Tuning a minibinder against a DUF1566 protein

The surface this binder covers is a lysine- and arginine-rich loop, together with neighboring strands and a stretch of helix, on a DUF1566 domain-containing protein from Bdellovibrionota. All structures and binding outcomes here are computed predictions, and none comes from an experiment.

Target sequence: MRYLYLIPFFFISTAFAKPCGLQGTVEDRIKDCNQSKGNFVLVSATDKGVEFYQDTKTKLIWGSRIPTDFNHYGSQKACDDEVSGYEVLGSLKWRLPSIREYETAAANGMKEALPNMNHWFWSSTPVKTRRKYRRRAVPASVYLWDGSEQKTDVGDLKDGASVRCVAKDS

Starting 64-residue binder: MRPRHTAAVEVDGKTYTGEFFIHEPGSMSYSVTRINGVPSYDISDELTEKAFDELDKVVEELQR

The binder's third strand pairs with the target loop, Y30 and V32 making backbone hydrogen bonds to target R130 and K128. From the binder's helix, F52 rests on the same loop, while D45, E49, D53 and D56 form salt bridges with it. A script chooses the mutations, and each mutant is built on and compared with the template, the best design so far.

1. What do Y30R and D45L do? Result: The mutant is a far poorer predicted binder. In the template, Y30 lies against target R130 and D45 pairs with target K128. The mutant has no reliable bound structure, but adding a positive charge and removing a negative one plausibly suits this basic loop badly.

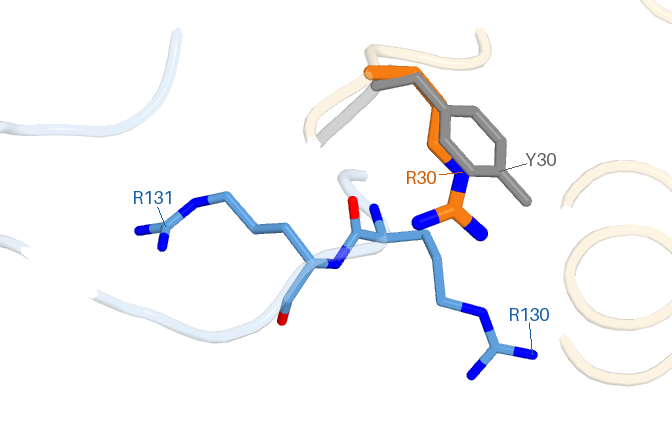
Y30R overlaid on the template's pose near target R130 and R131, with the old side chain gray, the new one orange and target residues blue. Only one of the repeated predictions is pictured each time, with dashes for its possible hydrogen bonds; some don't hold up in repeat predictions, and the text doesn't count them.

2. How do M28E, T33I, P39L and D42E fare? Result: This mutant is predicted to bind more tightly and becomes the template. Where T33 and P39 offered little, I33 meets target V154 and makes a backbone hydrogen bond to Y143, while L39 covers target Y143 and T152. E28 reaches target K132, and E42 keeps the salt bridge to target R100, though it sits near the like-charged E103, which loses its hydrogen bond from binder Y41. Added hydrophobic contact may explain the gain, but no mutation can be credited alone.

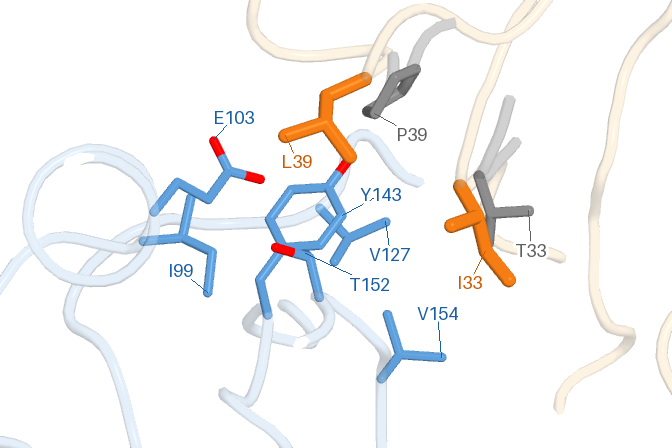
T33I and P39L with target Y143, T152 and V154.

3. What about E28D with Y30D? Result: Predicted binding is much weaker. The template's E28 leans on target K132 and its Y30 on R130, whereas the mutant cannot be placed with confidence. Aspartates match the loop's charge, but may be too short to replace that packing.

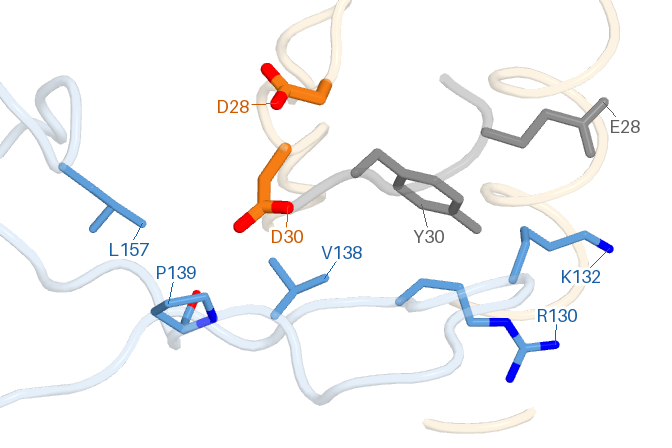
Y30D and E28D overlaid on the template's pose near target R130 and K132.

4. Does Y41F make a difference? Result: It gives a poorer predicted binder. Either ring rests on target T125, and the mutant even gains contacts, from binder I33 to target Y143 and binder R34 to target E103. The tyrosine hydroxyl appears useful, although the contacts do not show why.

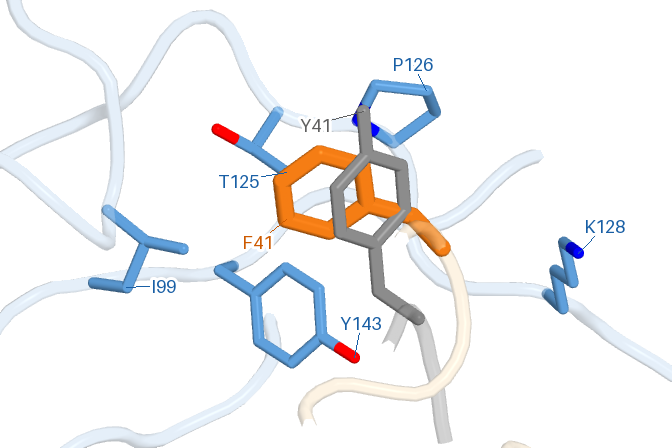
Y41F beside target T125, P126 and Y143.

5. What follows from H23R and S29N? Result: The mutant is predicted to bind more weakly. R23 retains the histidine's contact with target T129 and hydrogen-bonds to the P139 backbone. N29, replacing a loosely engaged serine, bonds to the backbone of target K132. These added bonds leave the decline unexplained.

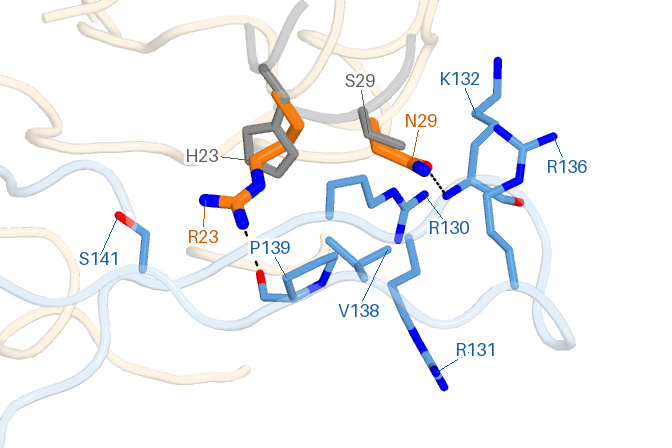
H23R and S29N near target K132 and P139.

6. How does Y30F with S40E compare? Result: It is a much poorer predicted binder. Binder S40 normally nestles against target K128 and Y143, hydrogen-bonding to both. No dependable complex emerges, so crowding by glutamate is only an inference, and losing the Y30 hydroxyl may also matter.

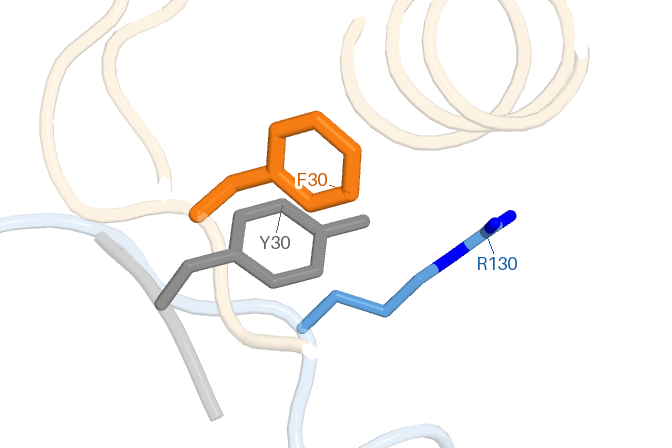
Y30F beside target R130.

7. What happens with V32I, L39I, S40N and D56A? Result: Binding is predicted to be far weaker. In the template, V32 and S40 hold target K128, L39 covers Y143 and T152, and D56 forms salt bridges with R130 and K132. The mutant's placement is uncertain, but extra bulk near K128 and the missing acid are both possible causes.

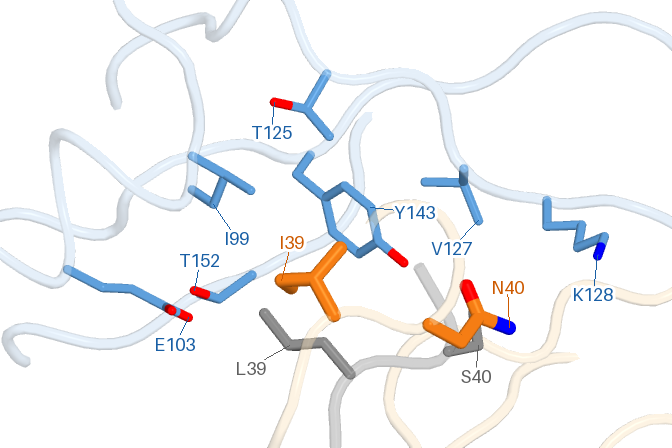
L39I and S40N with target K128, Y143 and T152.

8. And H23D, E28Q, I33L and D45W? Result: Together they make a poorer predicted binder. D23 largely lets go of target T129, L33 shifts its packing from target V154 to Y143, and W45 touches target K128 without the former salt bridge. Q28 adds contact with target Y133, which apparently does not compensate.

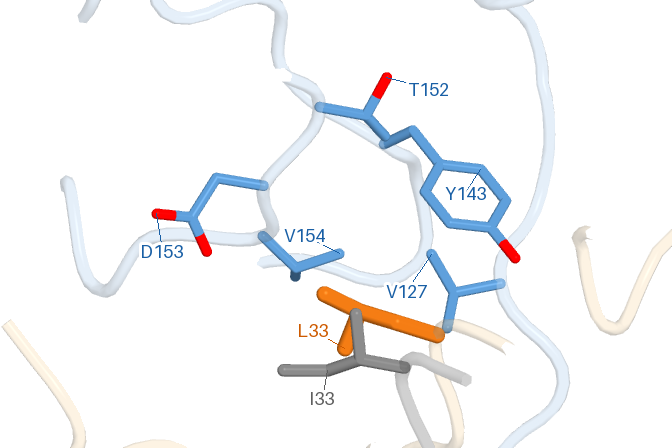
I33L near target Y143 and V154.

9. What comes of F21Y and S29D? Result: Predicted binding is about the same, and the template stays. Y21 keeps the ring's contact with target V154 and hydrogen-bonds to target S141, as binder S31 now does too. D29 engages target R131 and the K132 backbone, which serine only grazed. Extra polar contacts may merely repay the cost of shedding water.

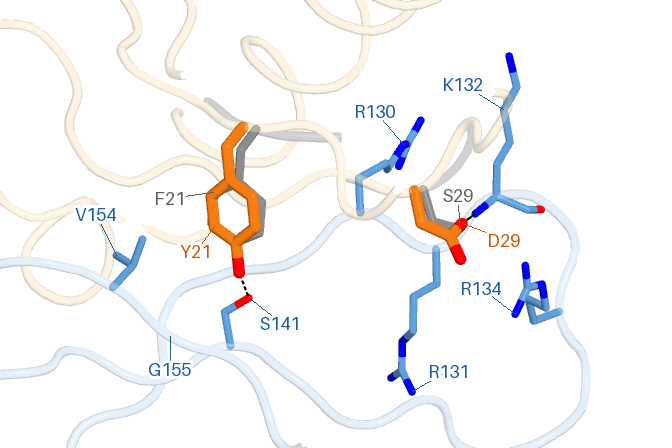
S29D and F21Y with target R131, K132, S141 and V154.

10. Where do Y41N and T48D lead? Result: The mutant is predicted to bind much more weakly. Template Y41 sits on target T125, and T48 both touches and hydrogen-bonds to target K128. The new contacts cannot be trusted, but losing the ring or partly burying a charge could be costly.

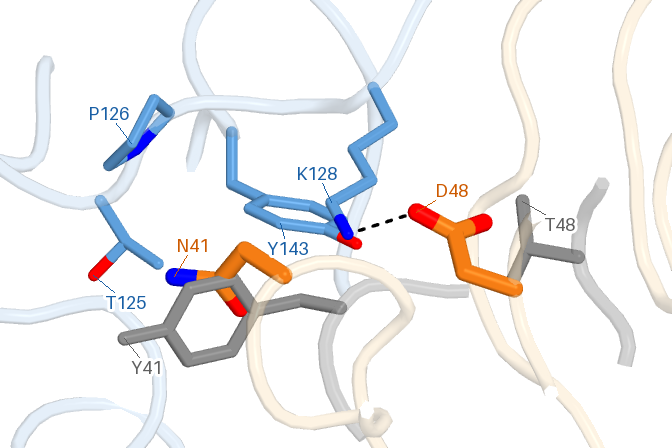
Y41N and T48D near target T125 and K128.

11. What is the effect of M1R, S40W, F52D and D56E? Result: This is a far poorer predicted binder. The template's F52 spans target K128, T129 and R130, with D56 pairing nearby and M1 only brushing target D156. No convincing binding mode remains, perhaps because that ring is gone and tryptophan overfills the S40 site.

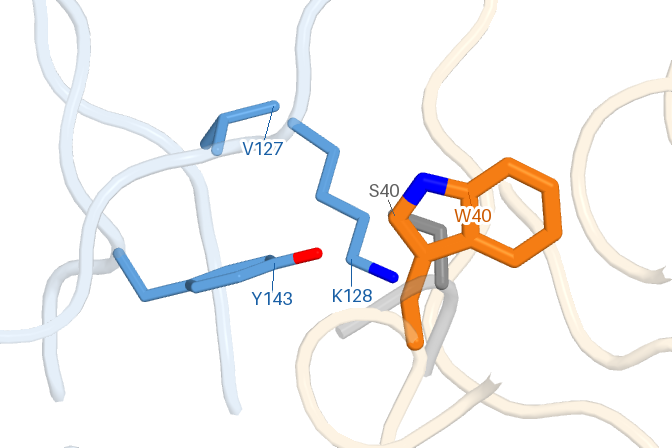
S40W with target V127, K128 and Y143.

12. How about S27L, S40M, E42Q and D53E? Result: Predicted binding weakens sharply. M40 keeps its backbone bonds but lacks serine's side-chain hydrogen bond to target Y143. Q42 loses the salt bridge to target R100, E53 loses the one to R130, and position 27 stays off the interface. These polar losses probably outweigh the restored bond from binder Y41 to target E103.

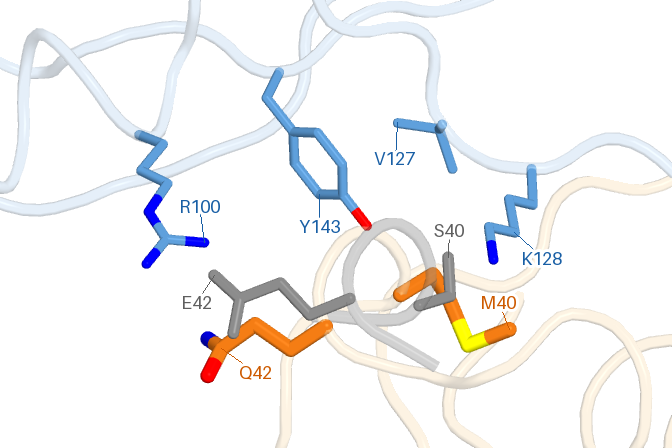
S40M and E42Q near target R100, K128 and Y143.

13. What do Y30D, S31P, S40K and F52W bring? Result: The mutant is a much poorer predicted binder. All the original residues grip the target loop, S31 through a hydrogen bond to T129. With no credible complex to inspect, likely suspects include proline distorting the binder's strand and lysine facing target K128.

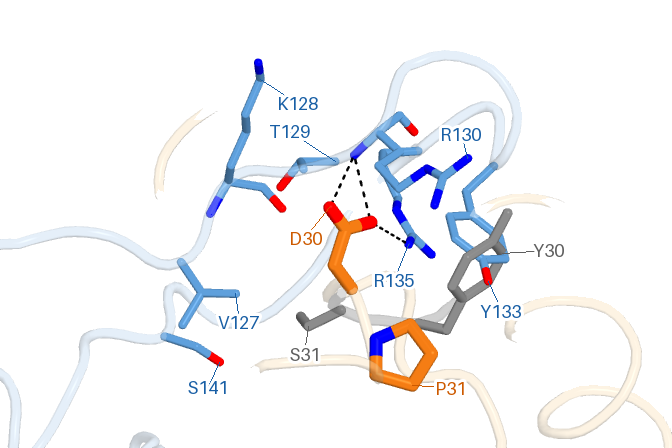
Y30D and S31P along target K128, T129 and R130.

14. How do R2Y, R4K, F21L and E42K play out? Result: The mutant is predicted to bind more weakly. Y2 trades a salt bridge with target D156 for packing and a backbone bond, K4 still pairs with target D153, and L21 scarcely reaches target V154. K42 switches partners from target R100 to E103. Binder E28 and T48 also lose their hold on the basic loop, so the cause is hard to assign.

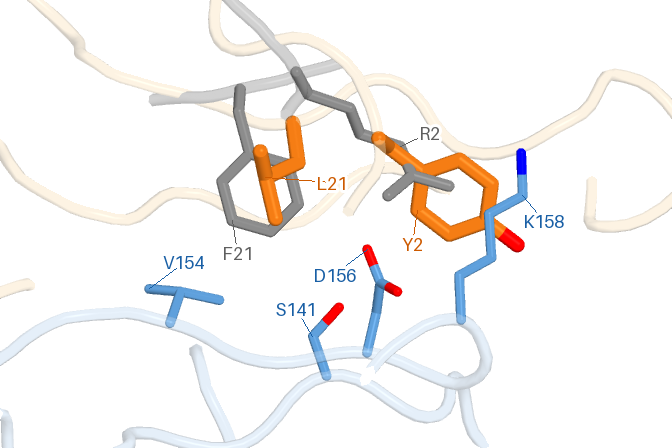
R2Y and F21L with target V154, D156 and K158.

15. What if R4M is paired with V32E? Result: A far poorer predicted binder emerges. Template R4 forms a salt bridge with target D153, and V32 pairs with the K128 backbone. The mutant's position is unresolved, but methionine cannot keep that bridge, and glutamate may support the strand less well than valine.

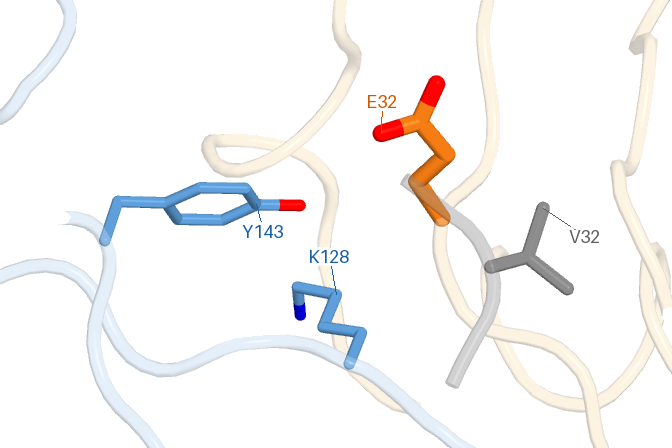
V32E near target K128 and Y143.

16. Do E28A and Y30H change things? Result: Binding is predicted to be much weaker. The mutations replace side chains that lie against target K132 and R130, and no well-defined complex is found. Every mutant that replaces Y30 fares this badly, suggesting that tyrosine matters, though it is never changed alone.

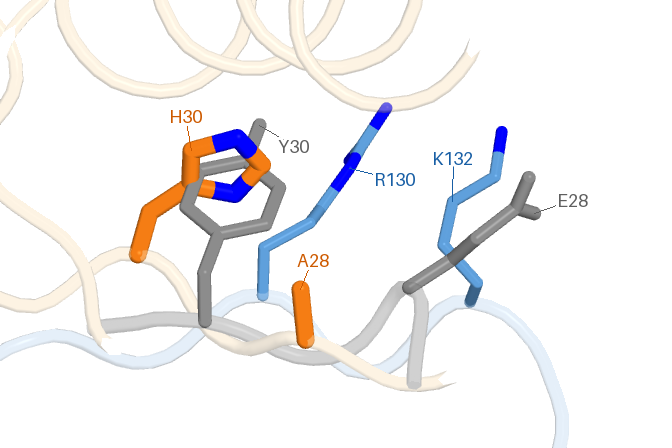
Y30H and E28A overlaid on the template's pose beside target R130 and K132.

17. What about H23E, L39Y, S40N and F52A? Result: The mutant is predicted to bind far more weakly. In the template, H23 and F52 lie along the target loop, while L39 and S40 meet target Y143. The new arrangement is unclear, but removing the F52 ring and enlarging S40 are again plausible causes.

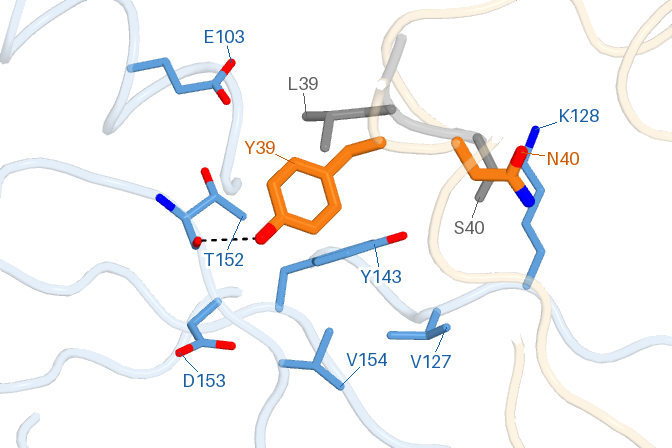
L39Y and S40N near target K128, Y143 and T152.

18. What does F21G do alone? Result: It gives a better predicted binder, which becomes the template. Glycine gives up the ring's contact with target V154, but binder M1 now settles there and binder S31 hydrogen-bonds to target S141. Removing bulk may let the neighbors fit better. The S31 bond is unlikely to be the whole reason, since it also appears in the mutants carrying Y21 and L21.

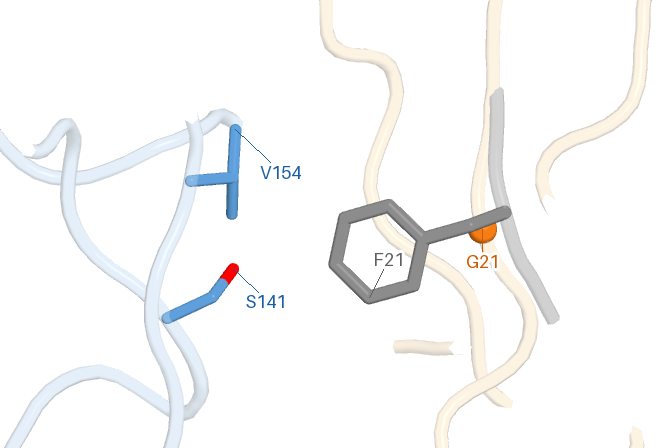
F21G beside target S141 and V154.

19. How do I43V and T48V fare? Result: This mutant is predicted to bind more tightly, and both mutations are kept. Each position loses a hydrogen bond to target K128, though V48 still presses against it, and binder S29 gains a bond to the target's R130 backbone. Valine at 48 may suit the lysine's hydrocarbon stem, but the mutations are not tested separately.

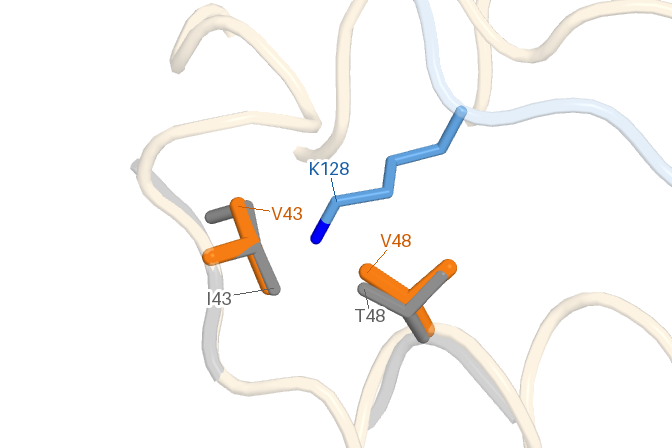
T48V and I43V around target K128.

The best design overall is mutant 19, carrying F21G, M28E, T33I, P39L, D42E, I43V and T48V. It is a far better predicted binder than the start, with a confidently modelled interface.

Final sequence: MRPRHTAAVEVDGKTYTGEFGIHEPGSESYSVIRINGVLSYEVSDELVEKAFDELDKVVEELQR

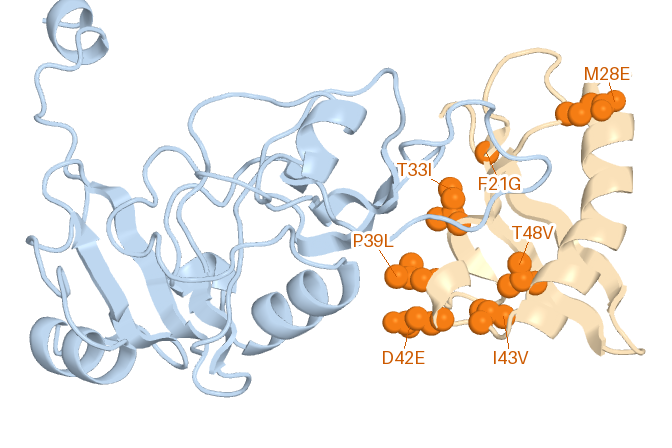
The final complex, with the target pale blue, the binder pale orange and side chains that differ from the start as orange spheres.

For this target, the predictions favor a binder that pairs a strand with the K128–R130 loop, using tyrosine at binder position 30, serine at 31 and valine at 32. Around that pairing they favor phenylalanine at 52, a small hydrogen-bonding serine at 40 and tyrosine at 41. Acids at 42, 45, 49, 53 and 56 answer target R100, K128 and R130, while binder R4 meets target D153. The predicted gains come with aliphatic side chains at 33 and 39 over the target's strands, valines at 43 and 48, and glycine at 21.

The predictions argue against enlarging binder S40, replacing Y30, Y41 or F52, and giving up salt bridges to the target's basic residues. Only F21G and Y41F are tested alone, so the other preferences are inferred from combinations and modelled contacts.